Swapping side chains on a minibinder for an archaeal Nudix hydrolase

A lone cysteine sits in a loop at the edge of this site on an archaeal Nudix hydrolase domain-containing protein, facing an 83-residue helical minibinder. Nothing here is measured in a lab: the structures are computed, and each effect is called from the modelled interface.

Target: MIKKIDSDLYKKIVENIPIPCVDVMVFDKNLEKTLLFLRKNHPAKGENFSIGGRLHKGETLIECAQRNLEKETGLKIKKNKFFYVGVINEIFENSMFEGVSTHNLVHYFALKLNCNPFISLDNQHSKFEWFIIHDETLHSYIKEKINKSLEYFKNGKKG

Starting binder: MSLETIIRILERILEILNRIIDFLEAELEERERNGEEDGDKRVTEILEELLEEVEEPYFVTGMAFVRAKRLLREENGEEEEDN

Structure prediction before any mutation:
């Protein structure tokens, strides 16, 4: 069980060091859409971002990926279905703390489903939506992670 | 029927669907390693179709499960924690 970090301590951590995070880029079977969540809080409030969260002490990258995916989707996906893509610096002028910027060091995995889900869910309840991989309105960090994930699927994963 | 009972049922459904997916994926990997003959290609296609047909409800059920858990927290006056 991971204990919640005290808010005053967490603020000092955010102020002074990059935060290790793990994201999961979820794609449909045809690699035409990716699953994103609307952020309600800073950083990136109002943007559709990938599933992810802070790496916990004592947790490996893949364990964090599994935990974050399960938290948001309820799915228990085996480790060998997650493919490590790389790491990106996500830097924002704001955070949950007033006057404090965000620097996340984000390791991200790609996950391709075996289906092309057709879901029309109420955004107020789930906060997620399928986005076309070429959607030009997406944040530049999301576009980069999409493009790198697609390169991975073309070049290194499958024969 | 309580929301807690619905959540437990959804969790059991997810476990069953996950086991079916695991079996289908293992069989498909085995067939790929051993090569295919003409008759085996049709069986492989059927297994791939079944995997797609099972994984979609798995995903949908997962979303329903997470939604149900969120509703229970709200019913109990708890706020969702986000880090």
């Amino acid at each position: 069980m991971i204990k919640k970090i005290d808010s005053d301590l967490y603020k000092k951590i955010v102020e002074n060091i990059p935060i290790p995070c793990v994201d999961v880029m979820v794609f449909d079977k045809n690699l035409e859409k990716t699953l994103l969540f609307l952020r309600k809080n800073h950083p990136a409030k109002g943007e559709n971002f990938s599933i992810g969260g802070r790496l916990h002490k004592g947790e490996t990258l893949i364990e964090c990926a599994q935990r974050n995916l399960e938290k948001e989707t309820g799915l228990k996906i085996k480790k060998n279905k997650f493919f490590y893509v790389g790491v990106i610096n996500e830097i924002f002028e704001n955070s949950m703390f007033e006057g404090v910027s965000t620097h996340n060091l984000v390791h991200y995995f790609a996950l391709k489903l075996n289906c092309n889900p057709f879901i029309s869910l109420d955004n107020q309840h789930s906060k997620f939506e399928w986005f076309i991989i070429h959607d030009e309105t997406l944040h530049s960090y999301i576009k980069e992670k999409i493009n790198k994930s697609l390169e991975y699927f073309k070049n290194g994963k499958k024969g | 029927m309580s929301l807690e009972t619905i959540i437990r049922i959804l969790e059991r459904i997810l476990e069953i669907l996950n086991r079916i997916i695991d079996f289908l994926e293992a069989e498909l990997e085995e067939r790929e390693r051993n090569g295919e003959e003409d008759g085996d290609k049709r069986v492989t296609e059927i297994l791939e179709e079944l995997l797609e047909e099972v994984e979609e409800p798995y995903f949908v059920t997962g979303m329903a499960f997470v939604r149900a858990k969120r509703l229970l927290r709200e019913e109990n006056g708890e706020e969702e924690e986000d880090n």

Each mutant is made from the current lead, initially the starting binder, and compared with it. Swapped residues belong to the binder, and the residues they touch belong to the target.

In the first helix, Glu25 forms a salt bridge with Lys81 and a hydrogen bond with Asn114. In the second, Glu56 rests against Cys115 and Pro117. Is Glu25 to Thr with Glu56 to Gln beneficial, detrimental or neutral?

Prediction: Detrimental. Gln56 keeps both contacts, but Thr25 only grazes Lys81, which pairs with the binder's Glu29 instead. Losing Glu25's polar contacts is a plausible cause, though the swaps are not separated.

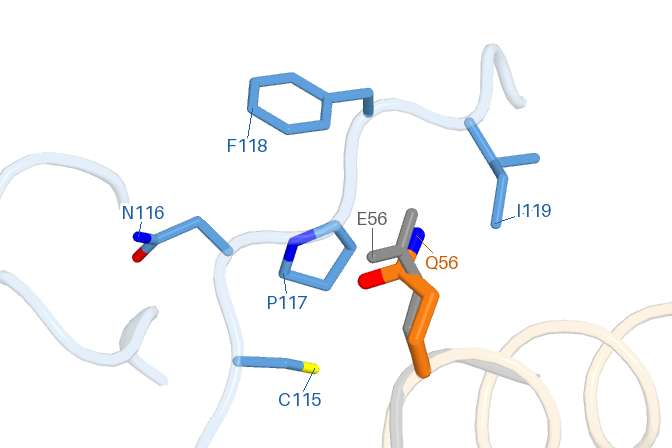
Glu56 to Gln near target residues Cys115 to Ile119, with the old side chain gray, the new one orange and the target blue. In every panel, a dashed line is a polar contact in that particular model; the description keeps to bonds found in a majority of the models.

Is binding diminished when Glu56, lying on Cys115 and Pro117, goes to Met on its own?

Prediction: No, it is undiminished. Met56 also reaches Phe118, but the extra nonpolar contact apparently adds little.

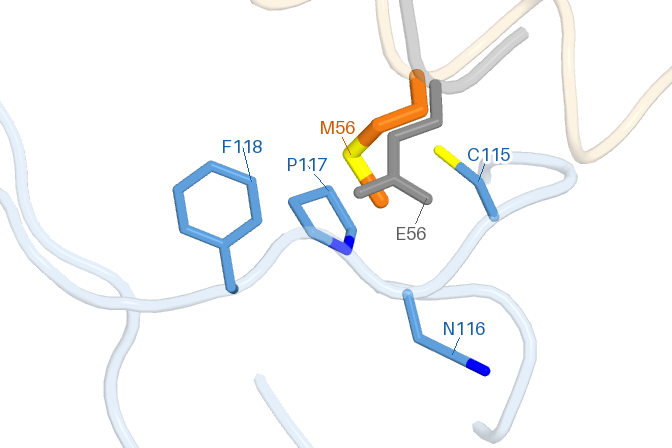
Glu56 to Met beside target Cys115, Pro117 and Phe118.

In the second helix, Gly62 skims Thr73, Gly74 and Leu75, while Arg70 sits near the similarly charged Lys127. Does Gly62 to Ala with Arg70 to His keep, gain or lose binding?

Prediction: Likely to keep it. Ala62's methyl fits against Gly74 and Leu75, and His70 makes no lasting contact. Neither the added packing nor the removed repulsion brings a net gain.

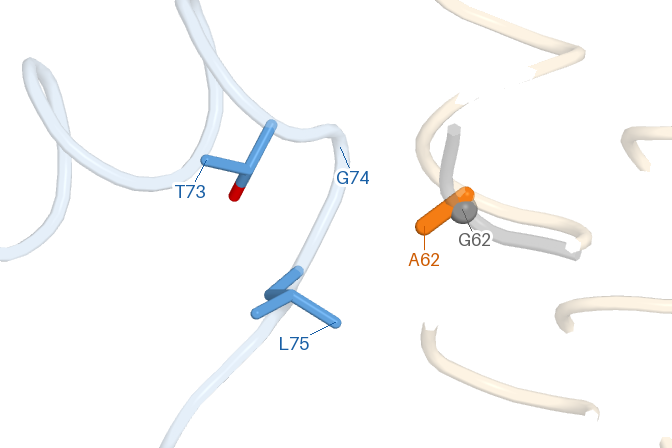
Gly62 to Ala beside target Thr73, Gly74 and Leu75.

Glu52, also in the second helix, pairs with Lys29 and lies against Asn114 and Cys115; Glu56 touches Cys115 and Pro117. Does Glu52 to Arg with Glu56 to Lys damage the interface?

Prediction: No, binding likely holds. Arg52 touches Lys29 without a salt bridge, and Lys56 meets Cys115 and Phe118. A new bridge from the binder's Arg67 to Asp122 may compensate.

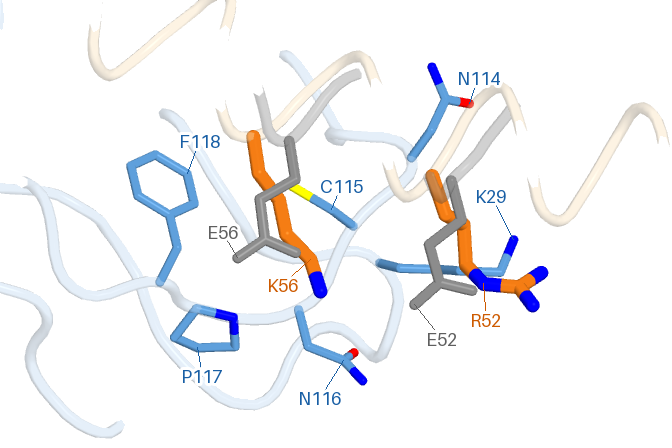
Glu52 to Arg and Glu56 to Lys near target Lys29, Cys115 and Phe118.

Glu81, in the binder's tail, pairs with Lys4, and Glu56 still lies on Cys115 and Pro117. Should Glu56 to Ala with Glu81 to Asp increase affinity?

Prediction: Yes, an increase is expected, and both swaps enter the current lead. Ala56 touches only Cys115, while Asp81 keeps Lys4 and adds Met96. The binder's Met63 gains Phe37, and its Arg70 pairs with Glu72. Shorter side chains may let the binder seat better, but neither swap can be credited alone.

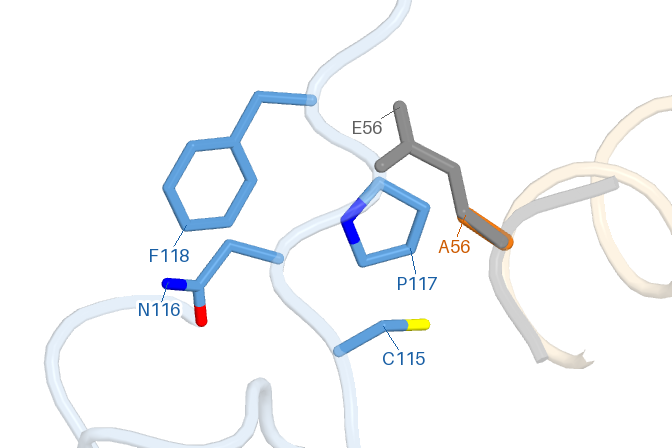
Glu56 to Ala near target Cys115 and Pro117.

Glu25 now bridges to Lys78 and Lys81, and Val66 in the second helix nestles against Glu72 and Thr73. Is Glu25 to Asp with Val66 to Arg a gain-of-binding mutant?

Prediction: No, it loses binding by a wide margin. Asp25 keeps only Lys81. Arg66 pairs with Glu72 but approaches the positive Lys127, and the binder loses its Arg70–Glu72 and Met63–Phe37 contacts. A long cation may be disruptive where compact valine fits.

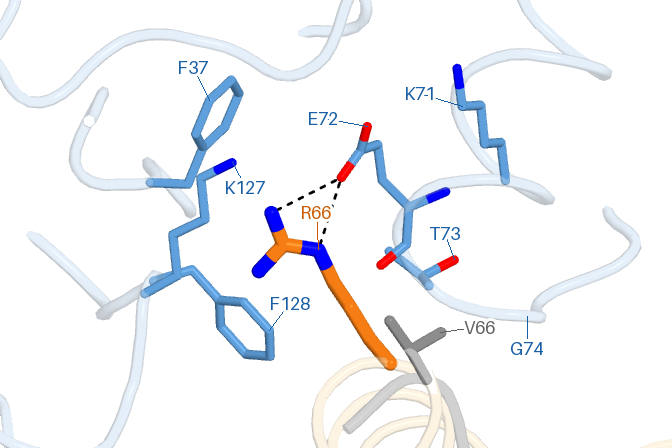
Val66 to Arg among target Glu72, Thr73, Lys127 and Phe128.

Glu29 in the first helix brushes Asn80. Tyr58 in the second lies on Leu75 and hydrogen bonds to the Lys76 backbone. Which label suits Glu29 to Pro with Tyr58 to Ser: beneficial, detrimental or neutral?

Prediction: Strongly detrimental. The binder cannot be placed reliably, so there are no contacts to interpret. Proline could distort the helix, and serine lacks tyrosine's reach.

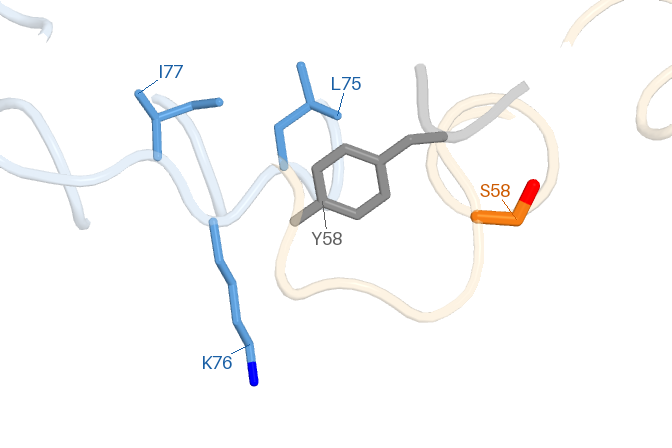
Tyr58 to Ser near target Leu75, Lys76 and Ile77.

The terminal Asn83 touches Lys4, Ile5 and Tyr10 and hydrogen bonds to the Ile5 backbone. Does Asn83 to Gln diminish binding?

Prediction: No, it is about the same. The longer amide preserves all these contacts.

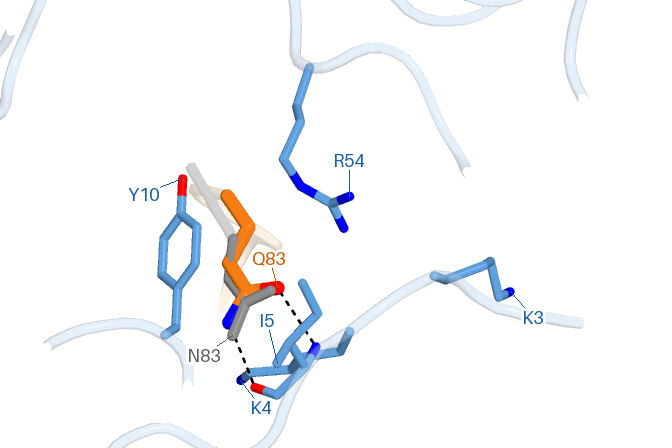
Asn83 to Gln beside target Lys4, Ile5 and Tyr10.

Tyr58 offers Leu75 a ring and the Lys76 backbone a hydrogen bond. Would Tyr58 to Ala alone keep, gain or lose binding?

Prediction: Likely to lose binding. Ala58 scarcely reaches Leu75 and has no hydroxyl, suggesting that tyrosine's contacts matter in this lead.

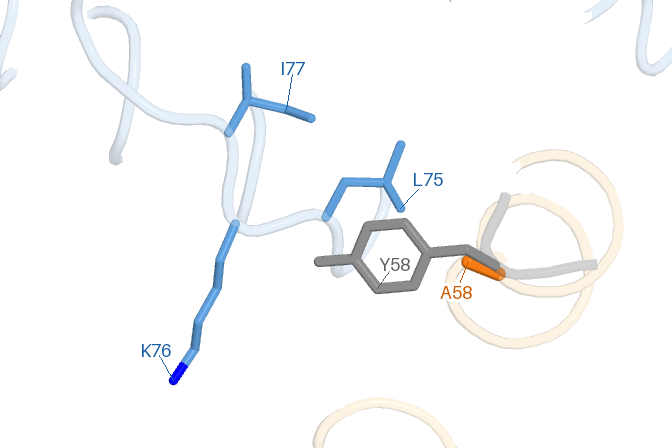
Tyr58 to Ala near target Leu75 and Lys76.

Glu25 pairs with Lys78 and Lys81, and Ala56 touches Cys115. Does Glu25 to Arg with Ala56 to Met harm the interface?

Prediction: Yes, binding likely suffers. Arg25 puts positive charge beside Lys81, while Met56 spreads over Cys115, Asn116 and Pro117. Repulsion is a likely contributor, although giving up Ala56 may also cost something.

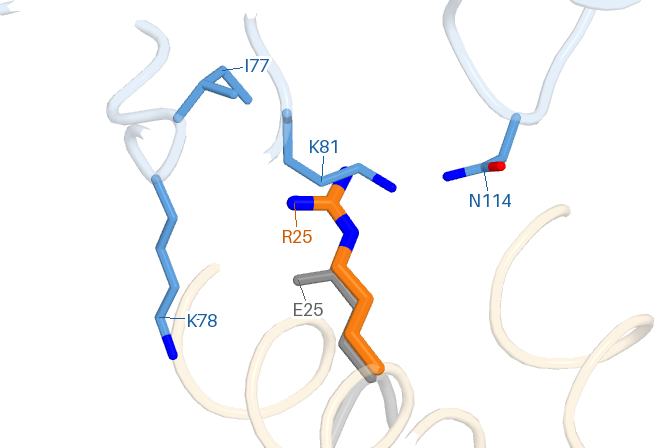
Glu25 to Arg near target Lys78, Lys81 and Asn114.

Asn83 sits against Lys4, Ile5 and Tyr10. Is Asn83 to Asp expected to raise affinity?

Prediction: No; no change is expected. Asp83 trades those contacts for a salt bridge with Arg54, apparently an even exchange.

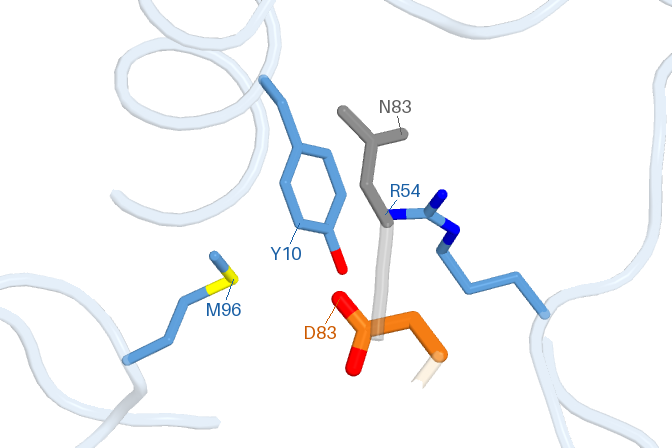
Asn83 to Asp near target Tyr10, Arg54 and Met96, with the old binder laid onto the new pose.

Phe59, in the second helix, occupies a hydrophobic patch formed by Leu35, Leu113, Pro117, Ile119 and Trp130. Should Phe59 to Trp count as a gain of binding?

Prediction: No, it loses binding. Trp59 keeps Leu113 and Pro117 but shifts toward Val26, Thr73, Leu75 and Leu111, and the binder's Met63 leaves Phe37 and Thr73. The larger ring seems to upset the surrounding fit.

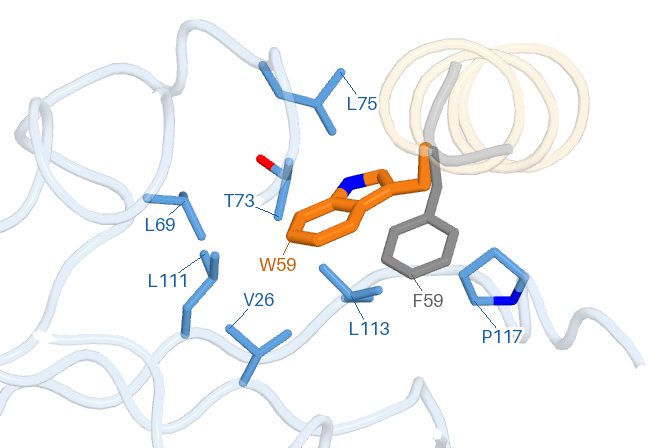
Phe59 to Trp among target Val26, Leu75, Leu111, Leu113 and Pro117.

Glu25 bridges to Lys78 and Lys81, and Arg70 to Glu72. Is Glu25 to Asp with Arg70 to Ala beneficial, detrimental or neutral?

Prediction: Neutral. Asp25 retains Lys81, and Ala70 has no regular partner. Both lost bridges look dispensable, which points to Arg66 as the main trouble in the earlier Asp25 mutant.

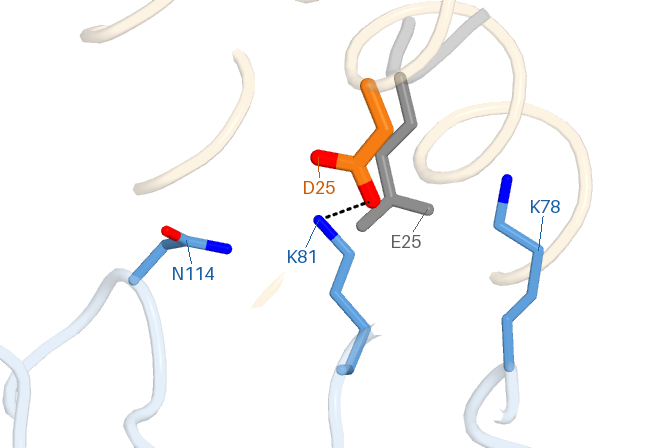
Glu25 to Asp near target Lys78 and Lys81.

In the first helix, Asn18 just reaches Lys76, and Asp22 only grazes Lys78. Is binding diminished by Asn18 to Thr with Asp22 to Tyr?

Prediction: No; it is enhanced, and both swaps join the current lead. Thr18 stays peripheral, while Tyr22 lies against Lys78 and hydrogen bonds to the Lys76 backbone. The binder's Glu25 loses its bridges as its Glu29 engages Asn80 and Lys81. Tyrosine's reach is a plausible explanation, though it is not tested alone.

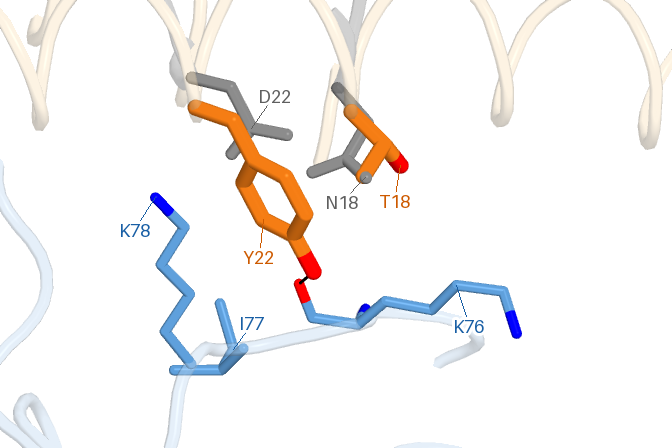
Asp22 to Tyr and Asn18 to Thr beside target Lys76, Ile77 and Lys78.

Leu71, late in the second helix, has no consistent contact with the target. Will Leu71 to Gln keep, gain or lose binding?

Prediction: Likely to gain binding, so Gln71 is carried forward. It meets His125, and the binder's Arg67 gains a hydrogen bond to the Asp122 backbone. An amide probably suits this polar edge better than leucine does.

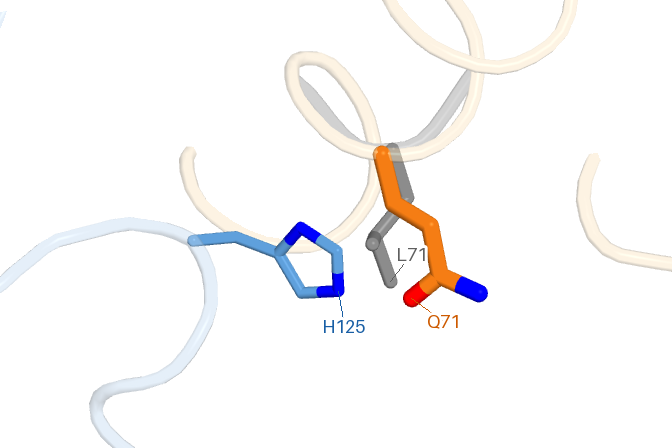
Leu71 to Gln beside target His125.

Glu52 pairs with Lys29 and touches Asn114 and Cys115; Tyr58 still contacts Leu75 and Lys76. Does Glu52 to Pro with Tyr58 to Ala damage the interface?

Prediction: No, binding likely holds, and the current lead stays. Pro52 touches only Cys115, and Ala58 hardly meets Leu75. The contacts do not clearly explain why Ala58 is now tolerated. Perhaps Tyr22's hold on the Lys76 backbone covers for it, or Pro52 compensates.

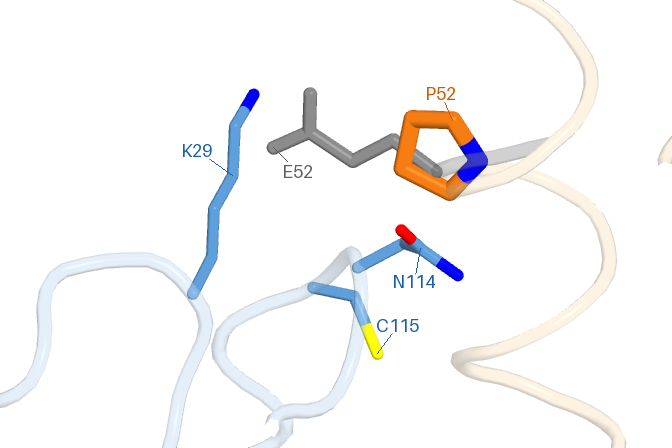
Glu52 to Pro near target Lys29, Asn114 and Cys115.

The best design carries Thr18, Tyr22, Ala56, Gln71 and Asp81. Its interface is modelled with confidence, and it is predicted to bind far better than the start.

Final binder: MSLETIIRILERILEILTRIIYFLEAELEERERNGEEDGDKRVTEILEELLEEVEAPYFVTGMAFVRAKRQLREENGEEEDDN

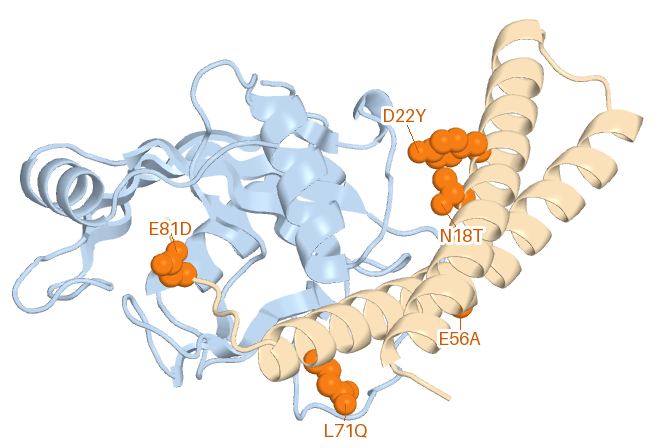
The final complex, with the target pale blue, the binder pale orange and the side chains changed from the start as orange spheres.

For this target, the predictions favor a snug nonpolar center on the binder's second helix: phenylalanine at 59 against Leu35, Pro117 and Trp130, methionine at 63 against Phe37 and Phe128, and compact valine at 66. Tyrosines at 22 and 58 reach the target's Lys76 backbone, although Tyr58 can be spared in one later mutant.

Around that center, they favor acids at 25 and 29 facing the target's Lys81, and glutamine at 71 beside His125. Alanine at 56 and aspartate at 81 are favored as a pair. Binder Glu55 contacts Asn114 in both the starting and final designs but is never varied, while positions 52, 70 and 83 appear tolerant. The predictions argue against tryptophan at 59 and, less certainly because the swaps come in pairs, against arginine at 66, arginine or threonine at 25, and proline at 29 combined with serine at 58.